Interviewer: This site on a matrin-type domain-containing protein mixes greasy side chains, charged groups and exposed backbone, so a binder must cover nonpolar surface without stranding polar atoms. Our candidate is an 85-residue minibinder.

Target: MSLKRDKWDAVFSQLVRERTNWTCDYCGRFFHHEKQKLHCSHFKSRRHKSTRYHPYNAFAHCVGCHRKLEEDPHEFTMHANIIYGEMTIDRVARLASIPVRLKPWQMDDIYQHMKTELERLQELRAGGVTCRLGFTLPEWYQDGITYRMGEAT

Starting binder: MKFKEERNKFLRKQLEILEKVAEEAKKQGEEFVILEPENMSVLVEGEDGVYFYSAPVDAKVEGNKAIVDKEELESRYELIKKTLQ

The two are predicted to dock like this:
Amino acid sequence: MSLKRDKWDAVFSQLVRERTNWTCDYCGRFFHHEKQKLHCSHFKSRRHKSTRYHPYNAFAHCVGCHRKLEEDPHEFTMHANIIYGEMTIDRVARLASIPVRLKPWQMDDIYQHMKTELERLQELRAGGVTCRLGFTLPEWYQDGITYRMGEAT
Amino acid sequence: MKFKEERNKFLRKQLEILEKVAEEAKKQGEEFVILEPENMSVLVEGEDGVYFYSAPVDAKVEGNKAIVDKEELESRYELIKKTLQ
């Protein structure tokens, strides 16, 4: 899988931004009417396939915050800990260090799961729900299939 | 406004929301807090843009209720307080 944006990245980005109600996780500015100015930001690089689509490896950041946090890893780590908790962020970091190769059926499962979750969030938003909403990925991915496979070897 | 000052302004507003939610949580059970979704966020028009302040926890919404992990709510509250000190 390349670093080029694909349909998985597109759906994941929508999920991350919809989760926050189109709001920057760092500064709180609301971008519902300027959606292109809110980015999906990753704590661990998209190069790490084990965490590329992990719900707790991603944030909604406006352009300015996205750039500044990438320039300040200490601040990004503190920010991530505030949003998801230190134990969760440590777990994400450990998962990112485990190499994985995702088979076509695994990628299909991820995509269908994300599409279903996105439809669910959008329906809640259409019904007037504005709070921060959780979403999931398949358990085998989110709970660290590569982590469990690494333990077996 | 400096980058971290803007962060702290946002965190203070989130803390205000968490304090209101914590009052409601005191009345409830031990593992999960059931909240009204509308009490977890507010839209505010500022001089330089529109801001949306919400409790920094993921909610599971069922019907008209938002379900939040109590430990996560308490953890976020304490971490934000520490950051603002």
């Amino acid at each position: 899988m390349s670093l080029k944006r694909d349909k998985w990245d597109a759906v994941f980005s929508q999920l991350v931004r919809e989760r926050t109600n189109w709001t920057c996780d760092y500064c709180g500015r609301f971008f519902h009417h300027e959606k292109q100015k809110l980015h999906c930001s990753h704590f661990k690089s998209r190069r790490h396939k084990s965490t590329r689509y992990h719900p707790y490896n991603a944030f909604a950041h406006c352009v300015g915050c996205h750039r500044k946090l990438e320039e300040d890893p200490h601040e990004f780590t503190m920010h991530a800990n505030i949003i998801y908790g230190e134990m969760t962020i440590d777990r994400v970091a450990r998962l990112a260090s485990i190499p994985v190769r995702l088979k076509p059926w695994q990628m299909d499962d991820i995509y269908q799961h994300m599409k279903t979750e996105l439809e669910r969030l959008q329906e809640l938003r259409a019904g007037g729900v504005t709070c921060r909403l959780g979403f999931t990925l398949p358990e085998w991915y989110q709970d660290g299939i590569t982590y469990r496979m690494g333990e077996a070897t | 406004m400096k980058f971290k000052e803007e962060r702290n302004k946002f965190l203070r507003k989130q803390l205000e929301i968490l304090e209101k939610v914590a009052e409601e949580a005191k009345k409830q059970g031990e593992e999960f807090v059931i909240l009204e979704p509308e009490n977890m966020s507010v839209l505010v028009e500022g001089e330089d843009g529109v801001y949306f302040y919400s409790a920094p926890v993921d909610a599971k919404v069922e019907g008209n209720k938002a379900i939040v992990d109590k430990e996560e709510l308490e953890s976020r509250y304490e971490l934000i307080k520490k950051t603002l000190q």

What kind of evidence do we have?

Designer: Nothing here is measured; every structure and every effect on binding is a model's prediction.

Interviewer: How would you describe the impact of editing the binder with Val57Lys+Leu79Lys?

Designer: Strongly negative, the prediction says. Loop residue Val57 grazes target Arg132, whereas lysine lies against target Tyr56 and Tyr84. In helix 2, Lys79 gives up leucine's packing on target Asn81 and Ile82. The binder shifts, losing hydrogen bonds to target Thr130 and Arg29. Neither edit can be blamed alone, and both are dropped.

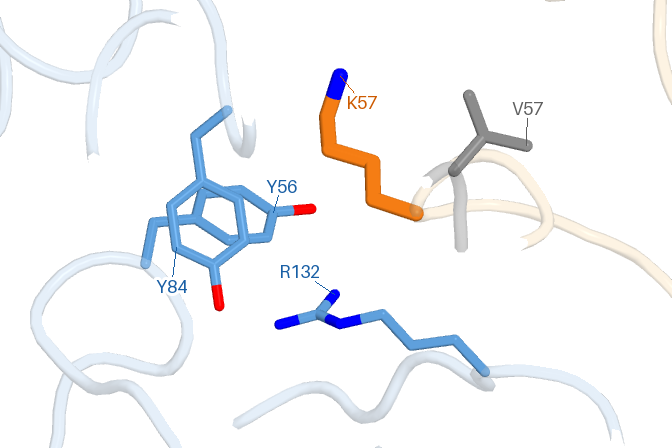
Val57Lys beside target Tyr56, Tyr84 and Arg132, with the old side chain gray, the new one orange and target residues blue. Throughout, dashed lines are the polar contacts of just the one model drawn; the text counts only contacts that most of the models share.

Interviewer: Does Leu11Asn sacrifice binding strength?

Designer: Yes, predicted strength falls sharply. Leu11, in helix 1, rests on target Ile82, and a polar amide probably suits that greasy partner poorly. The variant cannot be placed reliably, so its contacts are unknown. Leucine stays.

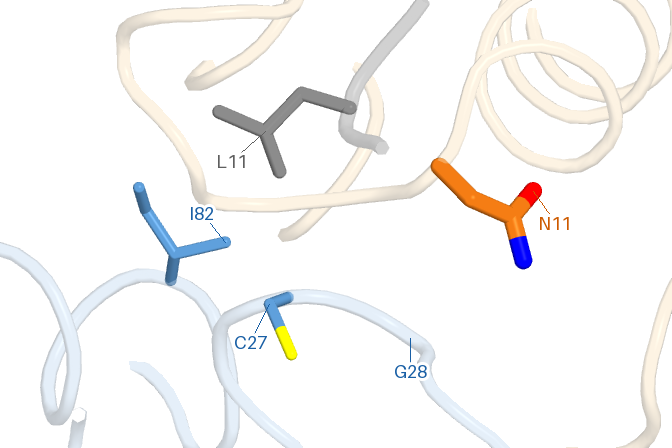
Leu11Asn, overlaid on the parent's pose, with target Cys27, Gly28 and Ile82.

Interviewer: Would Asp48Asn strengthen the binder's grip?

Designer: No, modelled binding stays roughly where it was. Either residue at this loop position makes a backbone hydrogen bond to target Arg29, so the negative charge seems dispensable. The parent sequence stands.

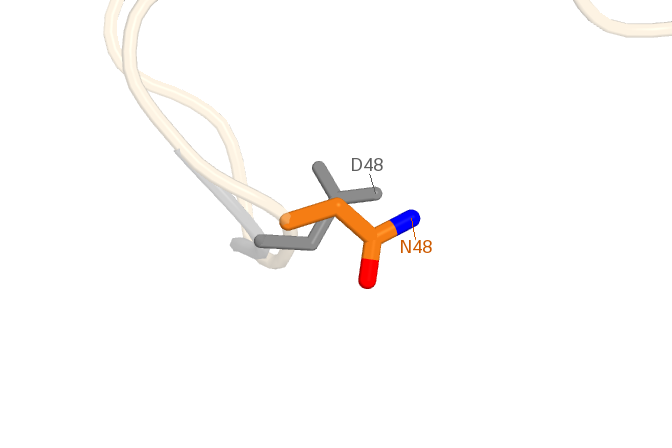
Asp48Asn, with no target residue near enough to be drawn.

Interviewer: How's binding affected by Phe52Leu?

Designer: Positively, by prediction. In strand 3, leucine keeps phenylalanine's packing against target Asn21, Thr23 and Phe30, and its backbone pairing with target Gly28. Contact with target Thr130 goes, and binder Met40 eases off target Cys131. Those losses don't explain a gain, though a smaller side chain may fit more comfortably. This becomes the parent sequence.

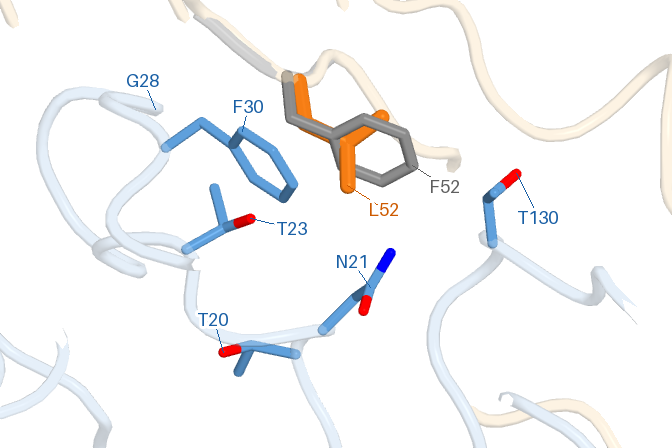
Phe52Leu among target Asn21, Thr23, Gly28, Phe30 and Thr130.

Interviewer: Tell me how Tyr51Trp alters the interaction.

Designer: The computed interaction is essentially unaltered. Either ring on strand 3 lies over target Gly28 and Arg29, and the larger one finds no new partner. Tyrosine stays.

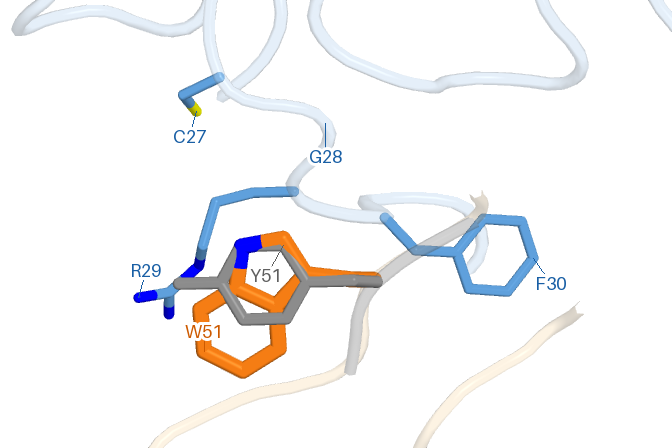
Tyr51Trp beside target Gly28 and Arg29.

Interviewer: What is the impact of Phe3Leu?

Designer: Negligible, as modelled. Phe3, in helix 1, contacts target Tyr26, Cys65, Lys68 and Leu69; leucine reaches only Tyr26 and Lys68. Binder Lys4 also loses its salt bridge to target Glu75, so this end of the helix appears forgiving. The edit isn't kept.

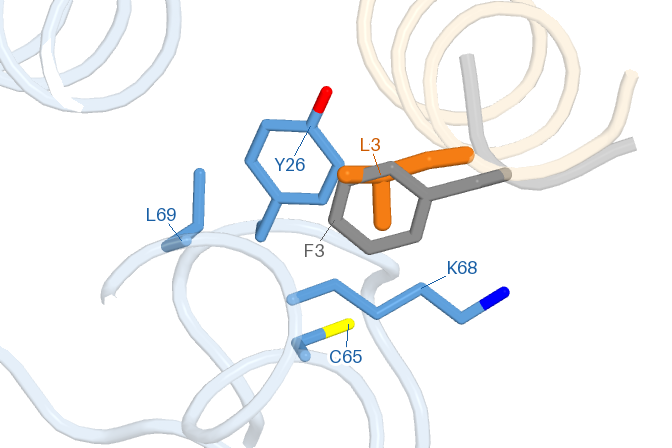
Phe3Leu with target Tyr26, Cys65, Lys68 and Leu69.

Interviewer: Does Asp48Thr+Ala59Ile cost binding strength?

Designer: Yes, predicted strength drops. Thr48 loses the backbone hydrogen bond to target Arg29. In another loop, Ile59 retains alanine's backbone pairing with target Arg132 and Gly134 and adds packing on target Cys131 and Arg132. The lost bond or isoleucine's branching near the backbone could be responsible, but the edits aren't separated. Neither is kept.

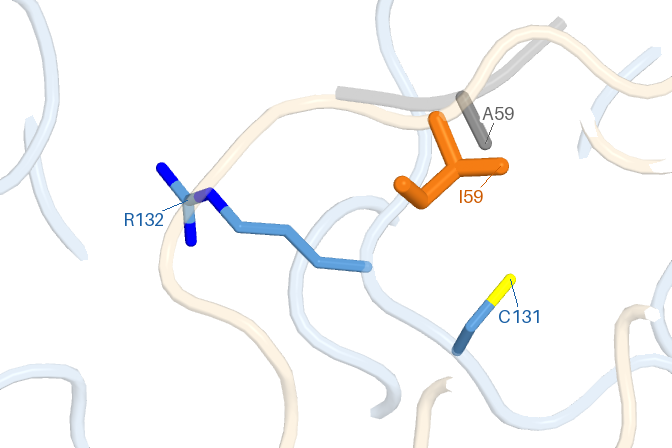
Ala59Ile beside target Cys131 and Arg132.

Interviewer: Would Ala59Leu tighten the grip?

Designer: No, expected binding is about the same. Leucine preserves the backbone pairing and touches target Cys131, while binder Asp58 gains a hydrogen bond to target Tyr84. These additions bring no evident benefit, so alanine stays.

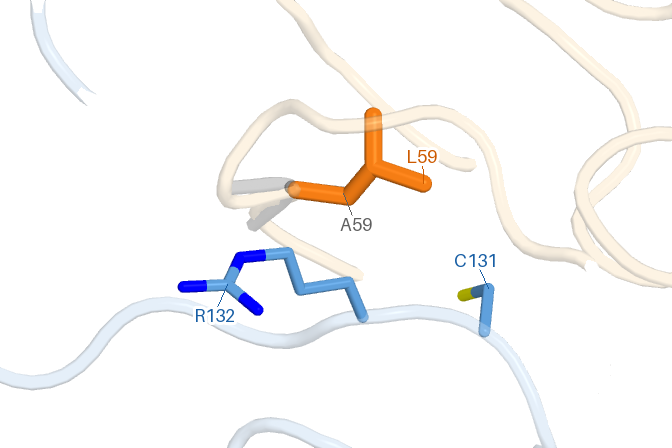
Ala59Leu beside target Cys131 and Arg132.

Interviewer: How's binding affected by Tyr51Gln?

Designer: It isn't, really, in the prediction. Glutamine only brushes target Gly28 and Arg29, which tyrosine covers. Binder Leu43 loses its packing and binder Val50 its backbone pairing with target Phe30. Binder Asp48's bond to target Arg29 goes too, suggesting it isn't essential. The contacts don't explain this tolerance, and the parent sequence stands.

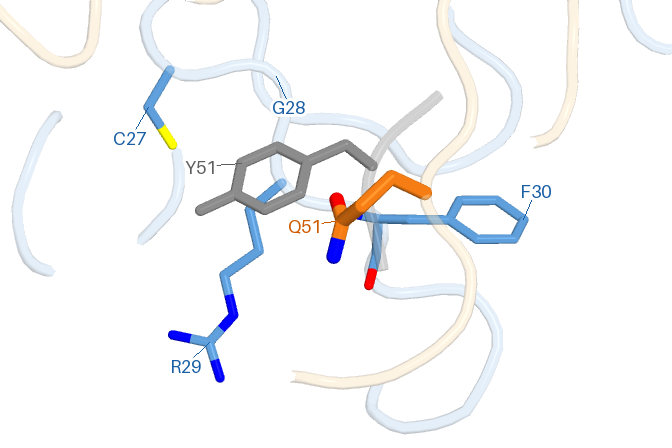
Tyr51Gln near target Gly28, Arg29 and Phe30.

Interviewer: How does Ala59Trp alter the interaction?

Designer: It leaves the modelled interaction much as it was. Tryptophan leans on target Cys131, and the backbone bonds to target Arg132 and Gly134 persist. As with leucine, the main chain seems to matter more than added bulk. Alanine remains.

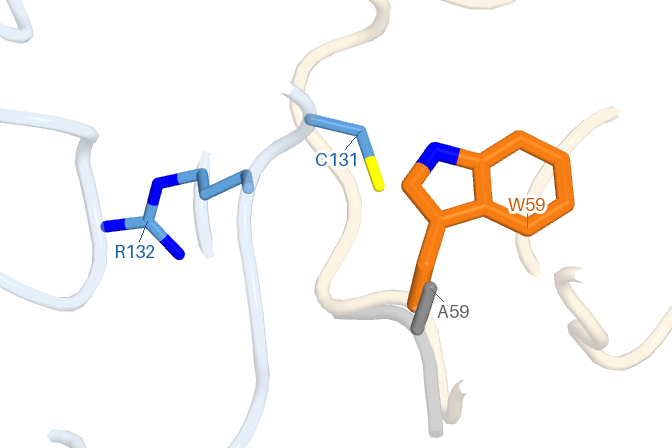
Ala59Trp beside target Cys131 and Arg132.

Interviewer: How would you describe the impact of Met40Gly?

Designer: Severely negative, by prediction. Both residues merely skim target Cys131 from a loop. Binder Val61 loses contact with target Leu133, while binder Ser41 gains packing on target Thr130, which hardly explains so large a drop. Glycine may loosen the loop leading into strand 2. Methionine stays.

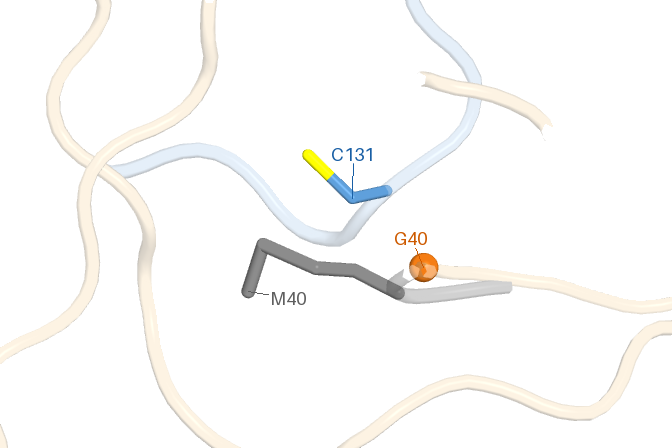
Met40Gly near target Cys131.

Interviewer: Does Glu6Leu+Phe10Asn sacrifice binding strength?

Designer: No, predicted strength improves. In helix 1, Phe10 lies across target Tyr26, Cys27 and Gly28. Asparagine still touches Cys27 and hydrogen-bonds to the backbone of target Asp25 and Tyr26, plausibly suiting those polar atoms better than a ring does. Binder position 6 only grazes Cys27 either way, though leucine might steady the helix. Neither edit is isolated, and both join the parent sequence.

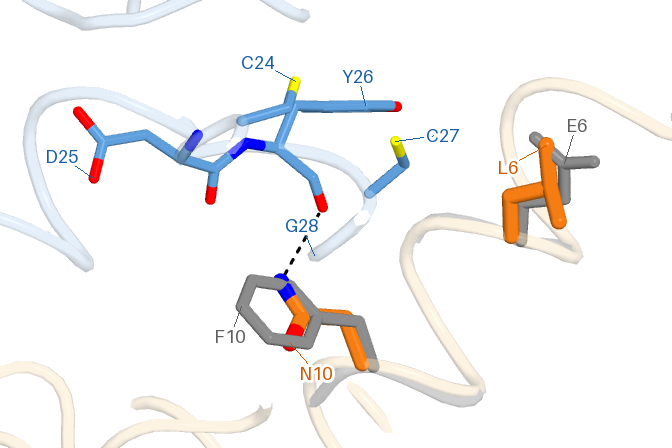
Glu6Leu+Phe10Asn beside target Asp25, Tyr26, Cys27 and Gly28.

Interviewer: Would Arg7Gln+Asp58Leu strengthen the hold on the target?

Designer: No, computed binding hardly moves. Gln7, in helix 1, stays against target Tyr26 but lacks arginine's salt bridge to target Glu75. Loop residue 58 trades its bridge to target Arg132 and packing on target Leu133 and Gly134 for contact with target Tyr56 and Tyr84. Binder Phe3 also loses much of its packing. New nonpolar contact may offset the losses. Neither edit is kept.

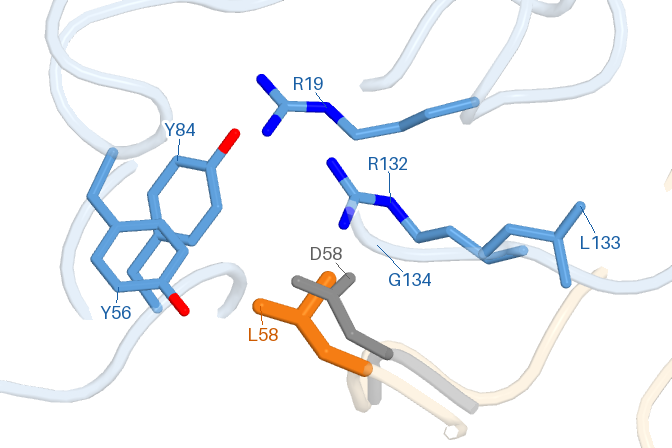
Asp58Leu among target Tyr56, Tyr84, Arg132, Leu133 and Gly134.

Interviewer: How's binding affected by Asp48Lys+Leu52Phe?

Designer: Negatively, as modelled. Lys48 loses the backbone bond to target Arg29 and puts a positive charge near it. Phe52 reaches target Thr130 but leaves target Asn21. The decline agrees with the earlier preference for leucine, though either edit could contribute. Both are dropped.

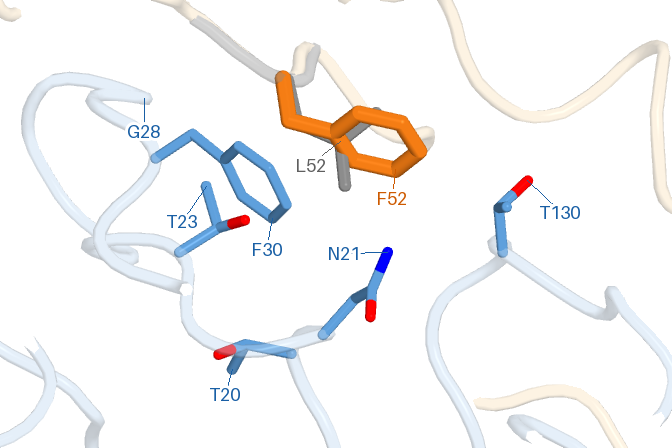
Leu52Phe among target Asn21, Thr23, Gly28, Phe30 and Thr130.

Interviewer: Tell me how Leu52Ser alters the interaction.

Designer: The predicted interaction is about the same. Serine loses target Asn21 but keeps contact with target Thr23 and Phe30 and the backbone pairing with target Gly28. That suggests leucine's advantage over phenylalanine lies in shedding the ring more than in greasy packing. Leucine stays.

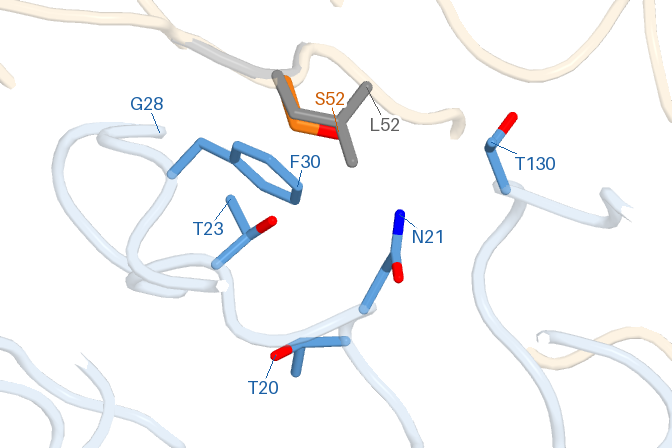
Leu52Ser among target Asn21, Thr23, Gly28 and Phe30.

Interviewer: What is the impact of Leu79Arg?

Designer: Negligible, the prediction says. Like leucine, arginine rests on target Ile82, and it adds hydrogen bonds to the backbone of target Asn81, Ile82 and Ile83. But binder Arg76 loses its bond to target Tyr84's backbone, and binder Ile80 leaves Ile82, perhaps cancelling the gain. Positive charge is evidently tolerable here, which casts suspicion on Val57Lys in the earlier pair without proving it responsible. The edit isn't kept.

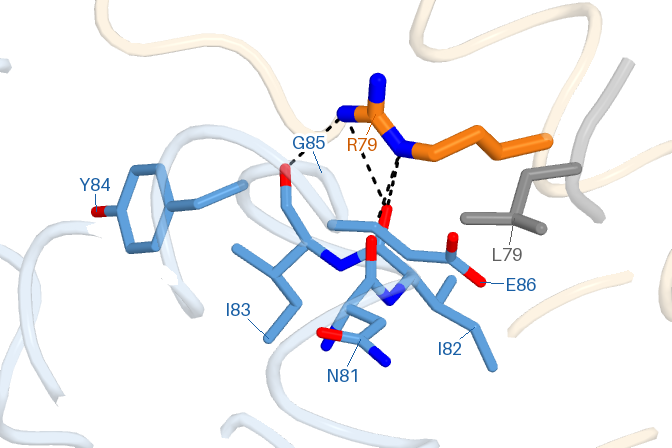
Leu79Arg beside target Asn81, Ile82, Ile83, Tyr84 and Gly85.

Interviewer: Which design comes out best overall?

Designer: The one carrying Glu6Leu+Phe10Asn+Phe52Leu, predicted to be far better than the start, with a confidently modelled interface.

Final binder: MKFKELRNKNLRKQLEILEKVAEEAKKQGEEFVILEPENMSVLVEGEDGVYLYSAPVDAKVEGNKAIVDKEELESRYELIKKTLQ

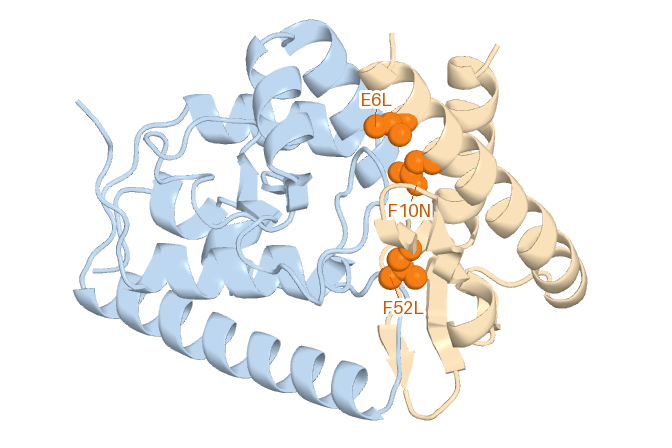
The final complex, with the target pale blue, the binder pale orange and the side chains from Glu6Leu+Phe10Asn+Phe52Leu as orange spheres.

Interviewer: What does this target want from a binder?

Designer: The predictions favor nonpolar cover for target Ile82, supplied by binder Leu11 alongside Leu79, Ile80 and Thr83. They also favor satisfying exposed backbone: binder positions 50 and 52 pair with target Phe30 and Gly28, and position 59 with target Arg132 and Gly134. An amide at binder position 10, favored together with Leu6, meets the backbone of target Asp25 and Tyr26.

On the binder, position 52 suits a modest side chain such as leucine or serine, alanine suffices at 59, and aspartate or asparagine serves at 48. Positions 3 and 51, and 7 and 58 together, accept the edits tried without benefit. The predictions argue against asparagine at 11, glycine at 40 and phenylalanine at 52. They also disfavor Val57Lys+Leu79Lys, and suggest caution with threonine or lysine at 48, each seen only alongside another edit.